Nanobody design against a polymerase beta nucleotidyltransferase domain-containing protein from Nitrospirota

Target sequence: MITIKDDVIAKLKSFLLGYDNAIFAFLFGSYAEGSVTRDSDLDIAIFFNSRPDIYMRNELRGELEKMLGKTADLVALNDASPVIRMQVLRKGILLVNKYPMVYNEFFVNTIKEYYDLKQNRKQIEENIFKGRIYA

Starting nanobody, numbered sequentially along the chain: EVQLVESGGGLVQAGGFLRLSCELRGSTLSNYVMAWFRQAPGKEREFVAGMLDIAVYAEFVKGRFTISRDNAKSTVYLQMSSLKPEDTAIYFCARIPLPPYGLPGGLKEYWGRGTQVTVSS

Predicted complex (target, then binder):
Amino acid sequence: MITIKDDVIAKLKSFLLGYDNAIFAFLFGSYAEGSVTRDSDLDIAIFFNSRPDIYMRNELRGELEKMLGKTADLVALNDASPVIRMQVLRKGILLVNKYPMVYNEFFVNTIKEYYDLKQNRKQIEENIFKGRIYA
Amino acid sequence: EVQLVESGGGLVQAGGFLRLSCELRGSTLSNYVMAWFRQAPGKEREFVAGMLDIAVYAEFVKGRFTISRDNAKSTVYLQMSSLKPEDTAIYFCARIPLPPYGLPGGLKEYWGRGTQVTVSS
């Protein structure tokens, strides 16, 4: 576990350090949580300096898969929901952090947006229940 | 070990001021997001303000509240002004760790017991 996982992490760190468009990045999902099987996908979350389009994301994913010899899922943190962002922050492994102020702002904003979303979902559910009963 | 102790709550009239304090015992403020949340009766806990090197505010409180920190005293503040009855709640301090570089997450969040703020009309 530690030796194989450490090799993947080391390769990812090296690649991402050299990838200028990555501001900070995480490994998350089964690899980060230690529930890896041999067929497990690599879940990689990146905050980009310039948001990649679908073609650029597919090209990057292909480069990562070729380098690692594993299927990779790529999440752009720039576009991810607060729920996914919070999951990455809570359970992910920070691979690179090139601009700490950008990362720190993202972190605090994610906490804010996550709790704002959680509050709004609860209120919507309560309003639907009340409407069904009283309508 | 790690404890968050809120103080400074109380009863205040609308338009008034309060300064909440949150003392972090057993740790330093460095490398943690310090945040204020609030919870009114029957409501979910909601974000008020958070800070690491910059401050972020909920839309409903921006401009009226200021979060700040004193690293020497391991204390975080929430300066509240122009208080409204809608601000009535228990205010909680939270410490949220940054994930360690190269290690898995799962670091524990710590919460204080809260301090009551009551704003009368």

All structures and outcomes here are computed; none comes from a binding measurement.

1. The first step combines M51F in CDR2 with P99L and G102W in CDR3. Binder M51 grazes target V108, P99 rests against target F26, L89 and F107, and G102 forms a backbone-to-backbone hydrogen bond with target L94. The variant comes out far behind in the prediction, so the starting design remains the current lead. No reliable pose emerges, leaving the responsible mutation unclear.

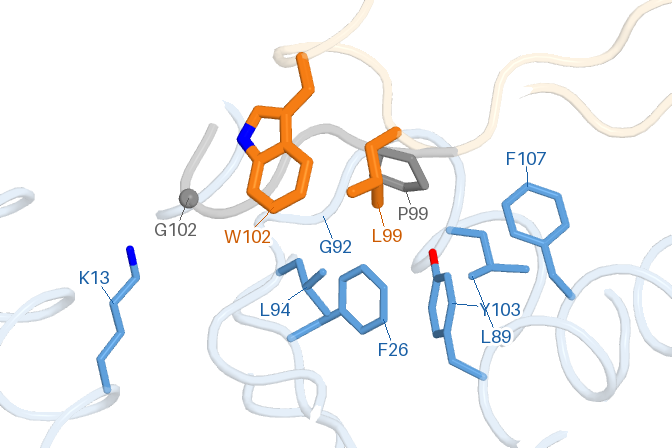
P99L and G102W near target F26, L89, L94 and F107, with old side chains gray, new ones orange and target residues blue. These views use one predicted model apiece and draw its polar contacts as dashes; the text follows the consensus of the predictions, so the two can differ.

2. Next come M51L, D53S and Y101L. Binder M51 grazes target V108, D53 hydrogen-bonds to target N104, and Y101 lies along target strand residues L94, L95 and V96, hydrogen-bonding to the L95 backbone. The combination is predicted to strengthen binding and becomes the current lead. L101 keeps the strand packing, while L51 and S53 make little contact. Binder P99 gains a backbone hydrogen bond to target Y103. Hydrophobic packing may suffice at 101, though the mutations cannot be credited separately.

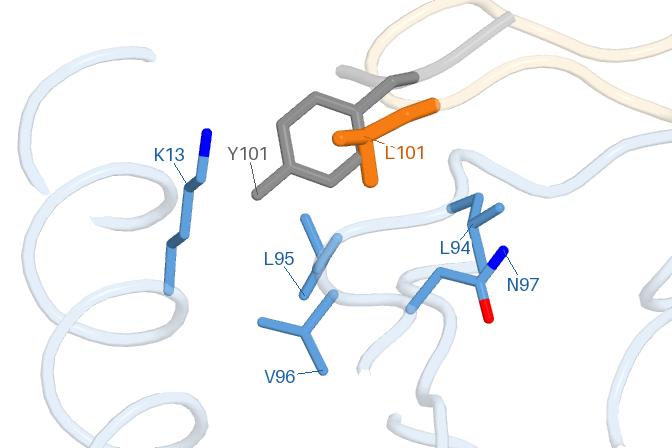
Y101L beside target L94, L95 and V96.

3. Y57G and G102A alter a CDR2 tyrosine that brushes target K112 and the glycine bonded to target L94. The pair is computed to be unfavorable and is dropped. A102 retains its backbone bond and G57 gains one to target K112, so the contacts do not explain the decline.

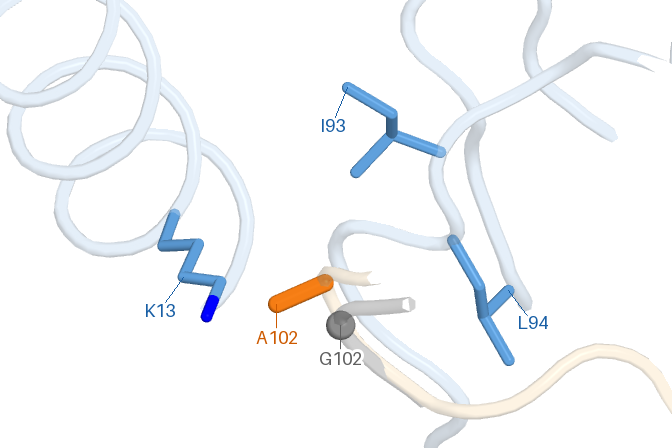
G102A near target K13, I93 and L94.

4. This step makes L52I, G102F and G105L. Binder L52 sits against target N104 and V108, while the glycines bond backbone to backbone with target L94 and G92, respectively. The design comes out behind in the prediction and is set aside. I52 keeps only target N104, neither F102 nor L105 holds a stable contact, and binder P99 loses its bond to target Y103. Enlarging both glycines together may displace CDR3.

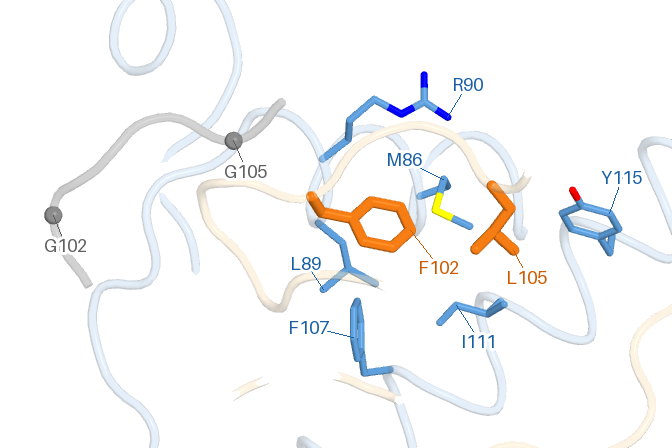
G102F and G105L, with the old binder laid onto the new pose, near target M86, L89, R90 and F107.

5. S53N replaces a serine that skims target M101, N104 and E105, and L98P replaces a CDR3 leucine lying against target Y103 and F107. The prediction puts this variant ahead, making it the current lead. N53 hydrogen-bonds to the target M101 backbone and packs against target N104, while P98 retains target F107. Binder L107 now meets target R90 and F107. The amide plausibly reaches farther than serine, and proline may steady the loop.

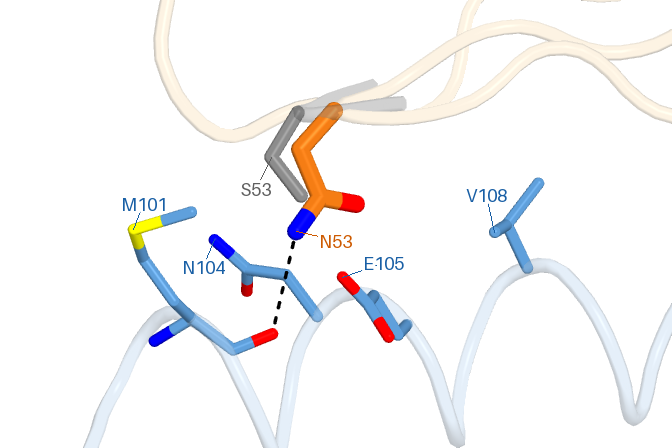
S53N beside target M101, N104 and E105.

6. The mutations are Y57H, I96N and P100I. Binder Y57 has a backbone hydrogen bond to target K112, I96 leans on target I111, and P100 lightly touches target L94. They are predicted to weaken binding sharply and are discarded. The complex has no dependable pose. A polar amide against a hydrophobic helix face is one possible cause.

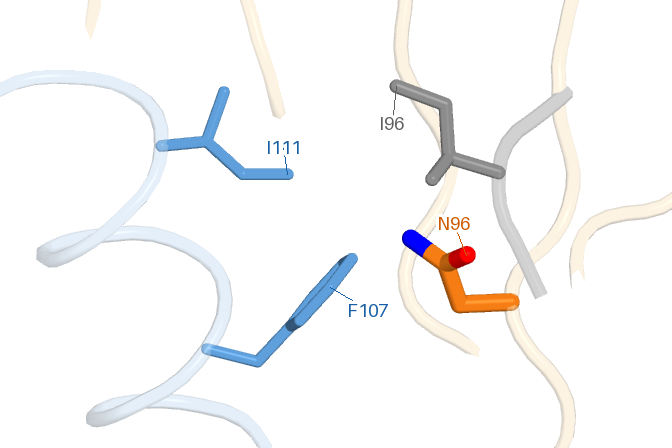
I96N near target F107 and I111.

7. L101G, G102N and G106R all fall in CDR3. Binder L101 covers target L94 through V96, G102 bonds to target L94, and G106 grazes target L89 and R90. The computed effect is unfavorable, and the current lead stands. G101 scarcely reaches the strand, N102 loses the backbone bond, and R106 finds no consistent partner. Loosening the hold on the strand is a likely cost.

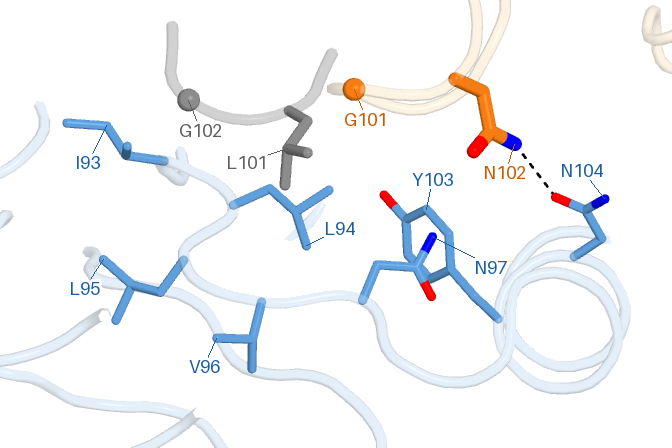
L101G and G102N alongside target L94, L95, V96 and N97.

8. L52Y changes the binder leucine against target N104, and L101I changes the one along target L94 through V96. This pair falls behind in the prediction and is not kept. Y52 adds contact with target E105, but I101 only brushes target L95, and binder P99 loses target F107. Isoleucine branches closer to the backbone than leucine and may fit the strand less well.

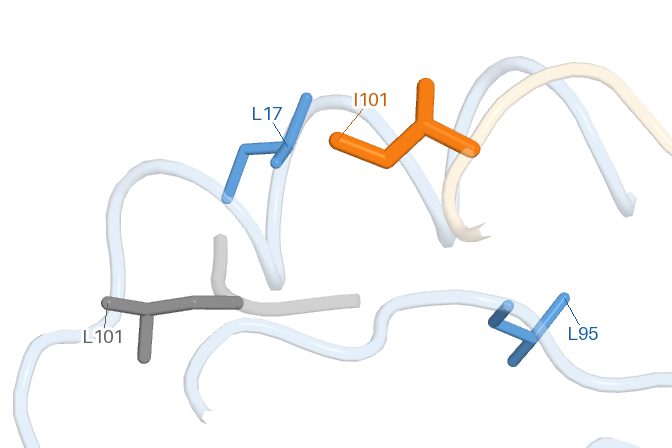
L101I, with the old binder laid onto the new pose, near target L17 and L95.

9. V33A in CDR1 is paired with G102F. Binder V33 nestles against target F107, V108 and I111, and G102 bonds to the target L94 backbone. The result is computed to be strongly unfavorable and is dropped. There is no trustworthy pose to inspect. Trimming valine could leave a gap at the hydrophobic patch, but that change is not isolated.

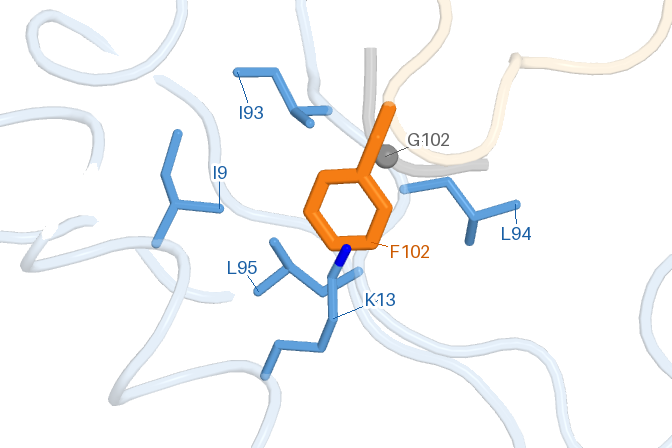
G102F, with the variant laid onto the earlier design's pose, near target K13, L94 and L95.

10. I96L and L101E replace binder residues that pack against target I111 and target L94 through V96, respectively. Predicted binding weakens, so neither is retained. L96 still meets target I111, while E101 loses target V96 and binder V33 loses target I111. Binder E109 gains a salt bridge to target R90. A carboxylate probably suits the nonpolar strand residues poorly.

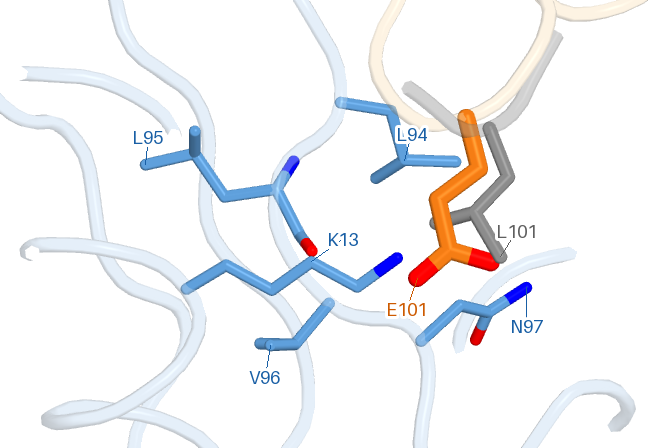
L101E beside target L94, L95 and V96.

11. This step tries L101P, L103V and L107M. Binder L101 lines the target strand, L103 skims target I93, and L107 rests on target R90 and F107. The variant comes out behind in the prediction, leaving the current lead unchanged. M107 adds target L89 and V103 remains peripheral, but P101 only grazes target L94. Lost strand packing again looks the likeliest explanation.

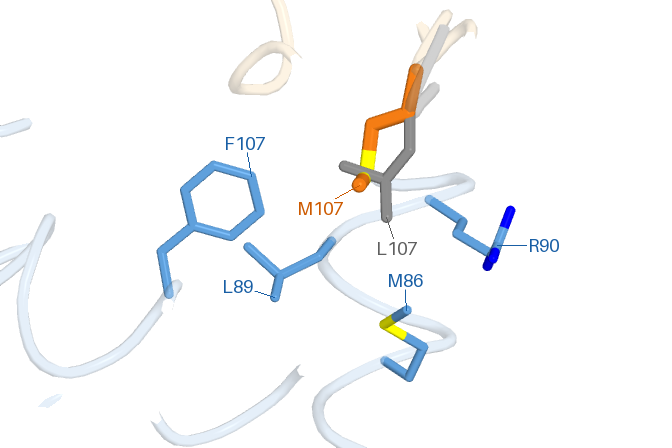
L107M near target M86, L89, R90 and F107.

12. L52G accompanies L107M, replacing binder leucines that touch target N104 and target R90 and F107, respectively. The pair is computed to be favorable and gives a new current lead. M107 spreads across target M86, L89, R90 and F107 and bonds backbone to backbone with L89. G52 makes little contact, but neighboring N53 gains hydrogen bonds to target N104 and E105. Flexible methionine may fit its site better, while glycine may let CDR2 settle against the helix.

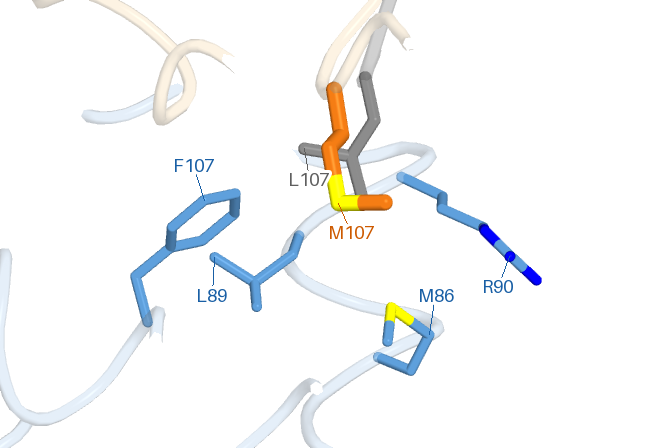
L107M among target M86, L89, R90 and F107.

13. The mutations here are I54T, E59H and P97I. Binder I54 packs against target E105, and P97 grazes target F107. Binder E59 forms a salt bridge with target K112 and a backbone hydrogen bond to target D116, whose negative charge lies close to its own. The prediction is essentially level, and the current lead stays. T54 loses its contact, H59 only brushes target D116, and I97 remains marginal. Relief of charge repulsion might offset the lost interactions.

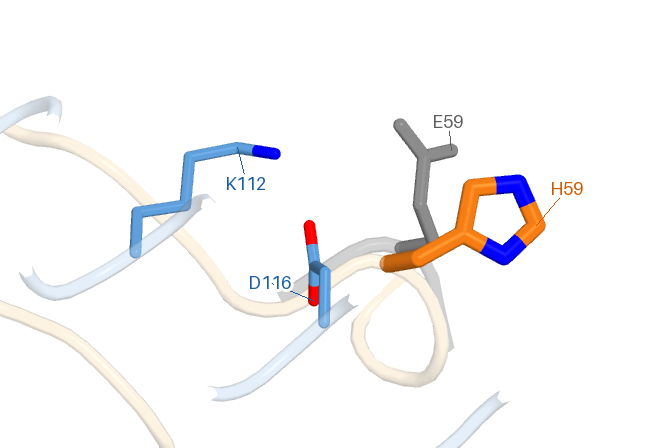
E59H near target K112 and D116.

14. V56E and G102I replace a CDR2 valine resting on target V108 and K112 and the glycine bonded to target L94. The design lands far behind in the prediction and is discarded. It has no credible pose. Putting a charge against target V108 or a branched side chain beside the strand could each be costly.

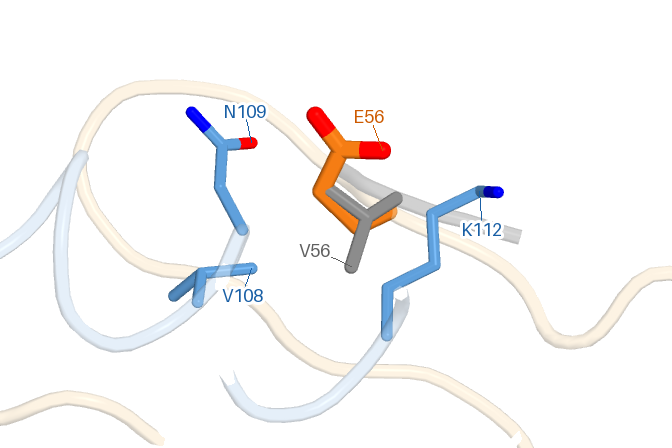
V56E near target V108, N109 and K112.

15. E59Y, P97D and G102F are made together. Binder E59 pairs with target K112 and bonds to the like-charged D116, P97 skims target F107, and G102 bonds to target L94. The set is predicted to strengthen binding and becomes the current lead. Y59 gives up the salt bridge but keeps the backbone bond and packs against target D116 and Q119. F102 retains its own backbone bond while adding packing against target K13 and L95; D97 stays marginal. Added aromatic surface and reduced repulsion may both help. Since G102F also appears in steps 4 and 9, its value seems to depend on the surrounding residues.

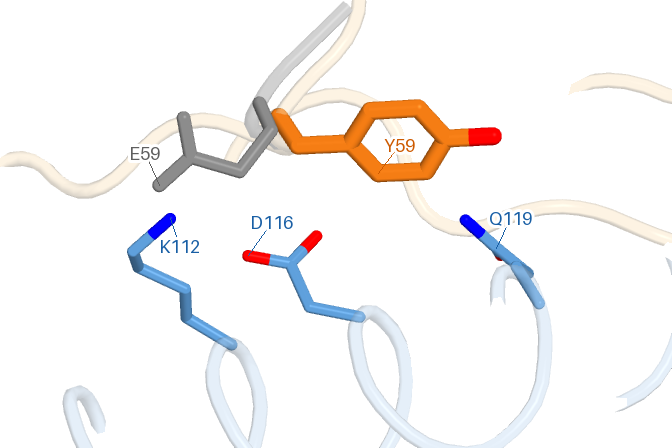
E59Y beside target K112, D116 and Q119.

16. This step combines Y59F, P99R and E109G. Binder Y59 contacts target D116 and Q119, and E109 grazes target R90. Binder P99 sits against target F26 and L89, with a backbone bond to target Y103. The mutations are predicted to weaken binding greatly and are not kept. F59 holds only its backbone bond, R99 hardly reaches target L89, and G109 has no lasting contact. Binder L101 also loses target L94 and L95, suggesting that arginine fits the hydrophobic site poorly and unsettles the loop.

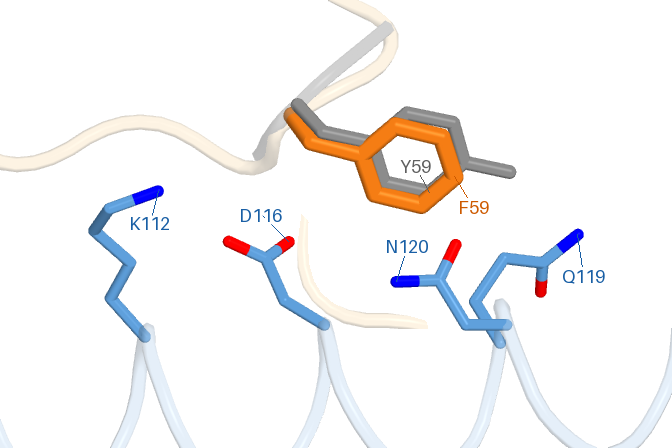
Y59F near target K112, D116 and Q119.

The best design comes from step 15. It carries M51L, L52G, D53N, E59Y, P97D, L98P, Y101L, G102F and L107M, and comes out far ahead of the start in the prediction, with a confidently modelled interface.

Final sequence: EVQLVESGGGLVQAGGFLRLSCELRGSTLSNYVMAWFRQAPGKEREFVAGLGNIAVYAYFVKGRFTISRDNAKSTVYLQMSSLKPEDTAIYFCARIDPPPLFLPGGMKEYWGRGTQVTVSS

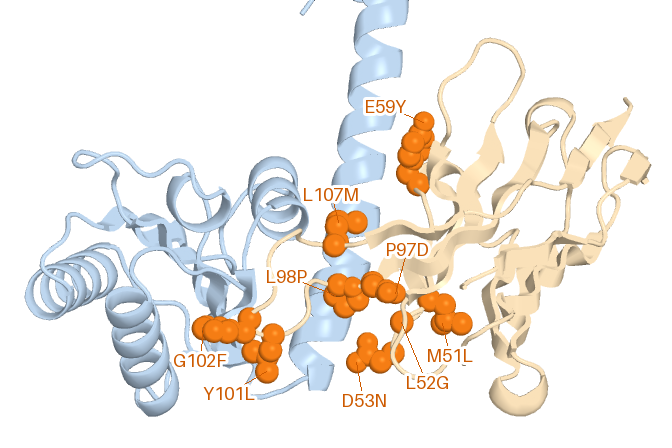
The whole final complex, with the target pale blue, the binder pale orange and side chains that differ from the start as orange spheres.

The predictions favor hydrophobic cover for target F107, V108 and I111, supplied by binder V33, V56, I96 and P98. Framework F37 and F47 extend that cover to target Y115. In CDR3, they favor compact P99 against target F26 and L89, leucine at 101 along target L94 through V96, and methionine at 107 against target M86, L89 and R90. Binder position 102 should preserve the backbone bond to target L94, as glycine does and phenylalanine can in a suitable context. In CDR2, the favored combination is glycine at 52, a hydrogen-bonding asparagine at 53 and a neutral tyrosine at 59 beside target D116.

The predictions argue against charged or polar replacements at binder positions 56, 96, 99 and 101, shrinking V33, replacing P99, and using glycine, proline or isoleucine at 101. Every variant carries several mutations, so these preferences for individual positions remain inferences.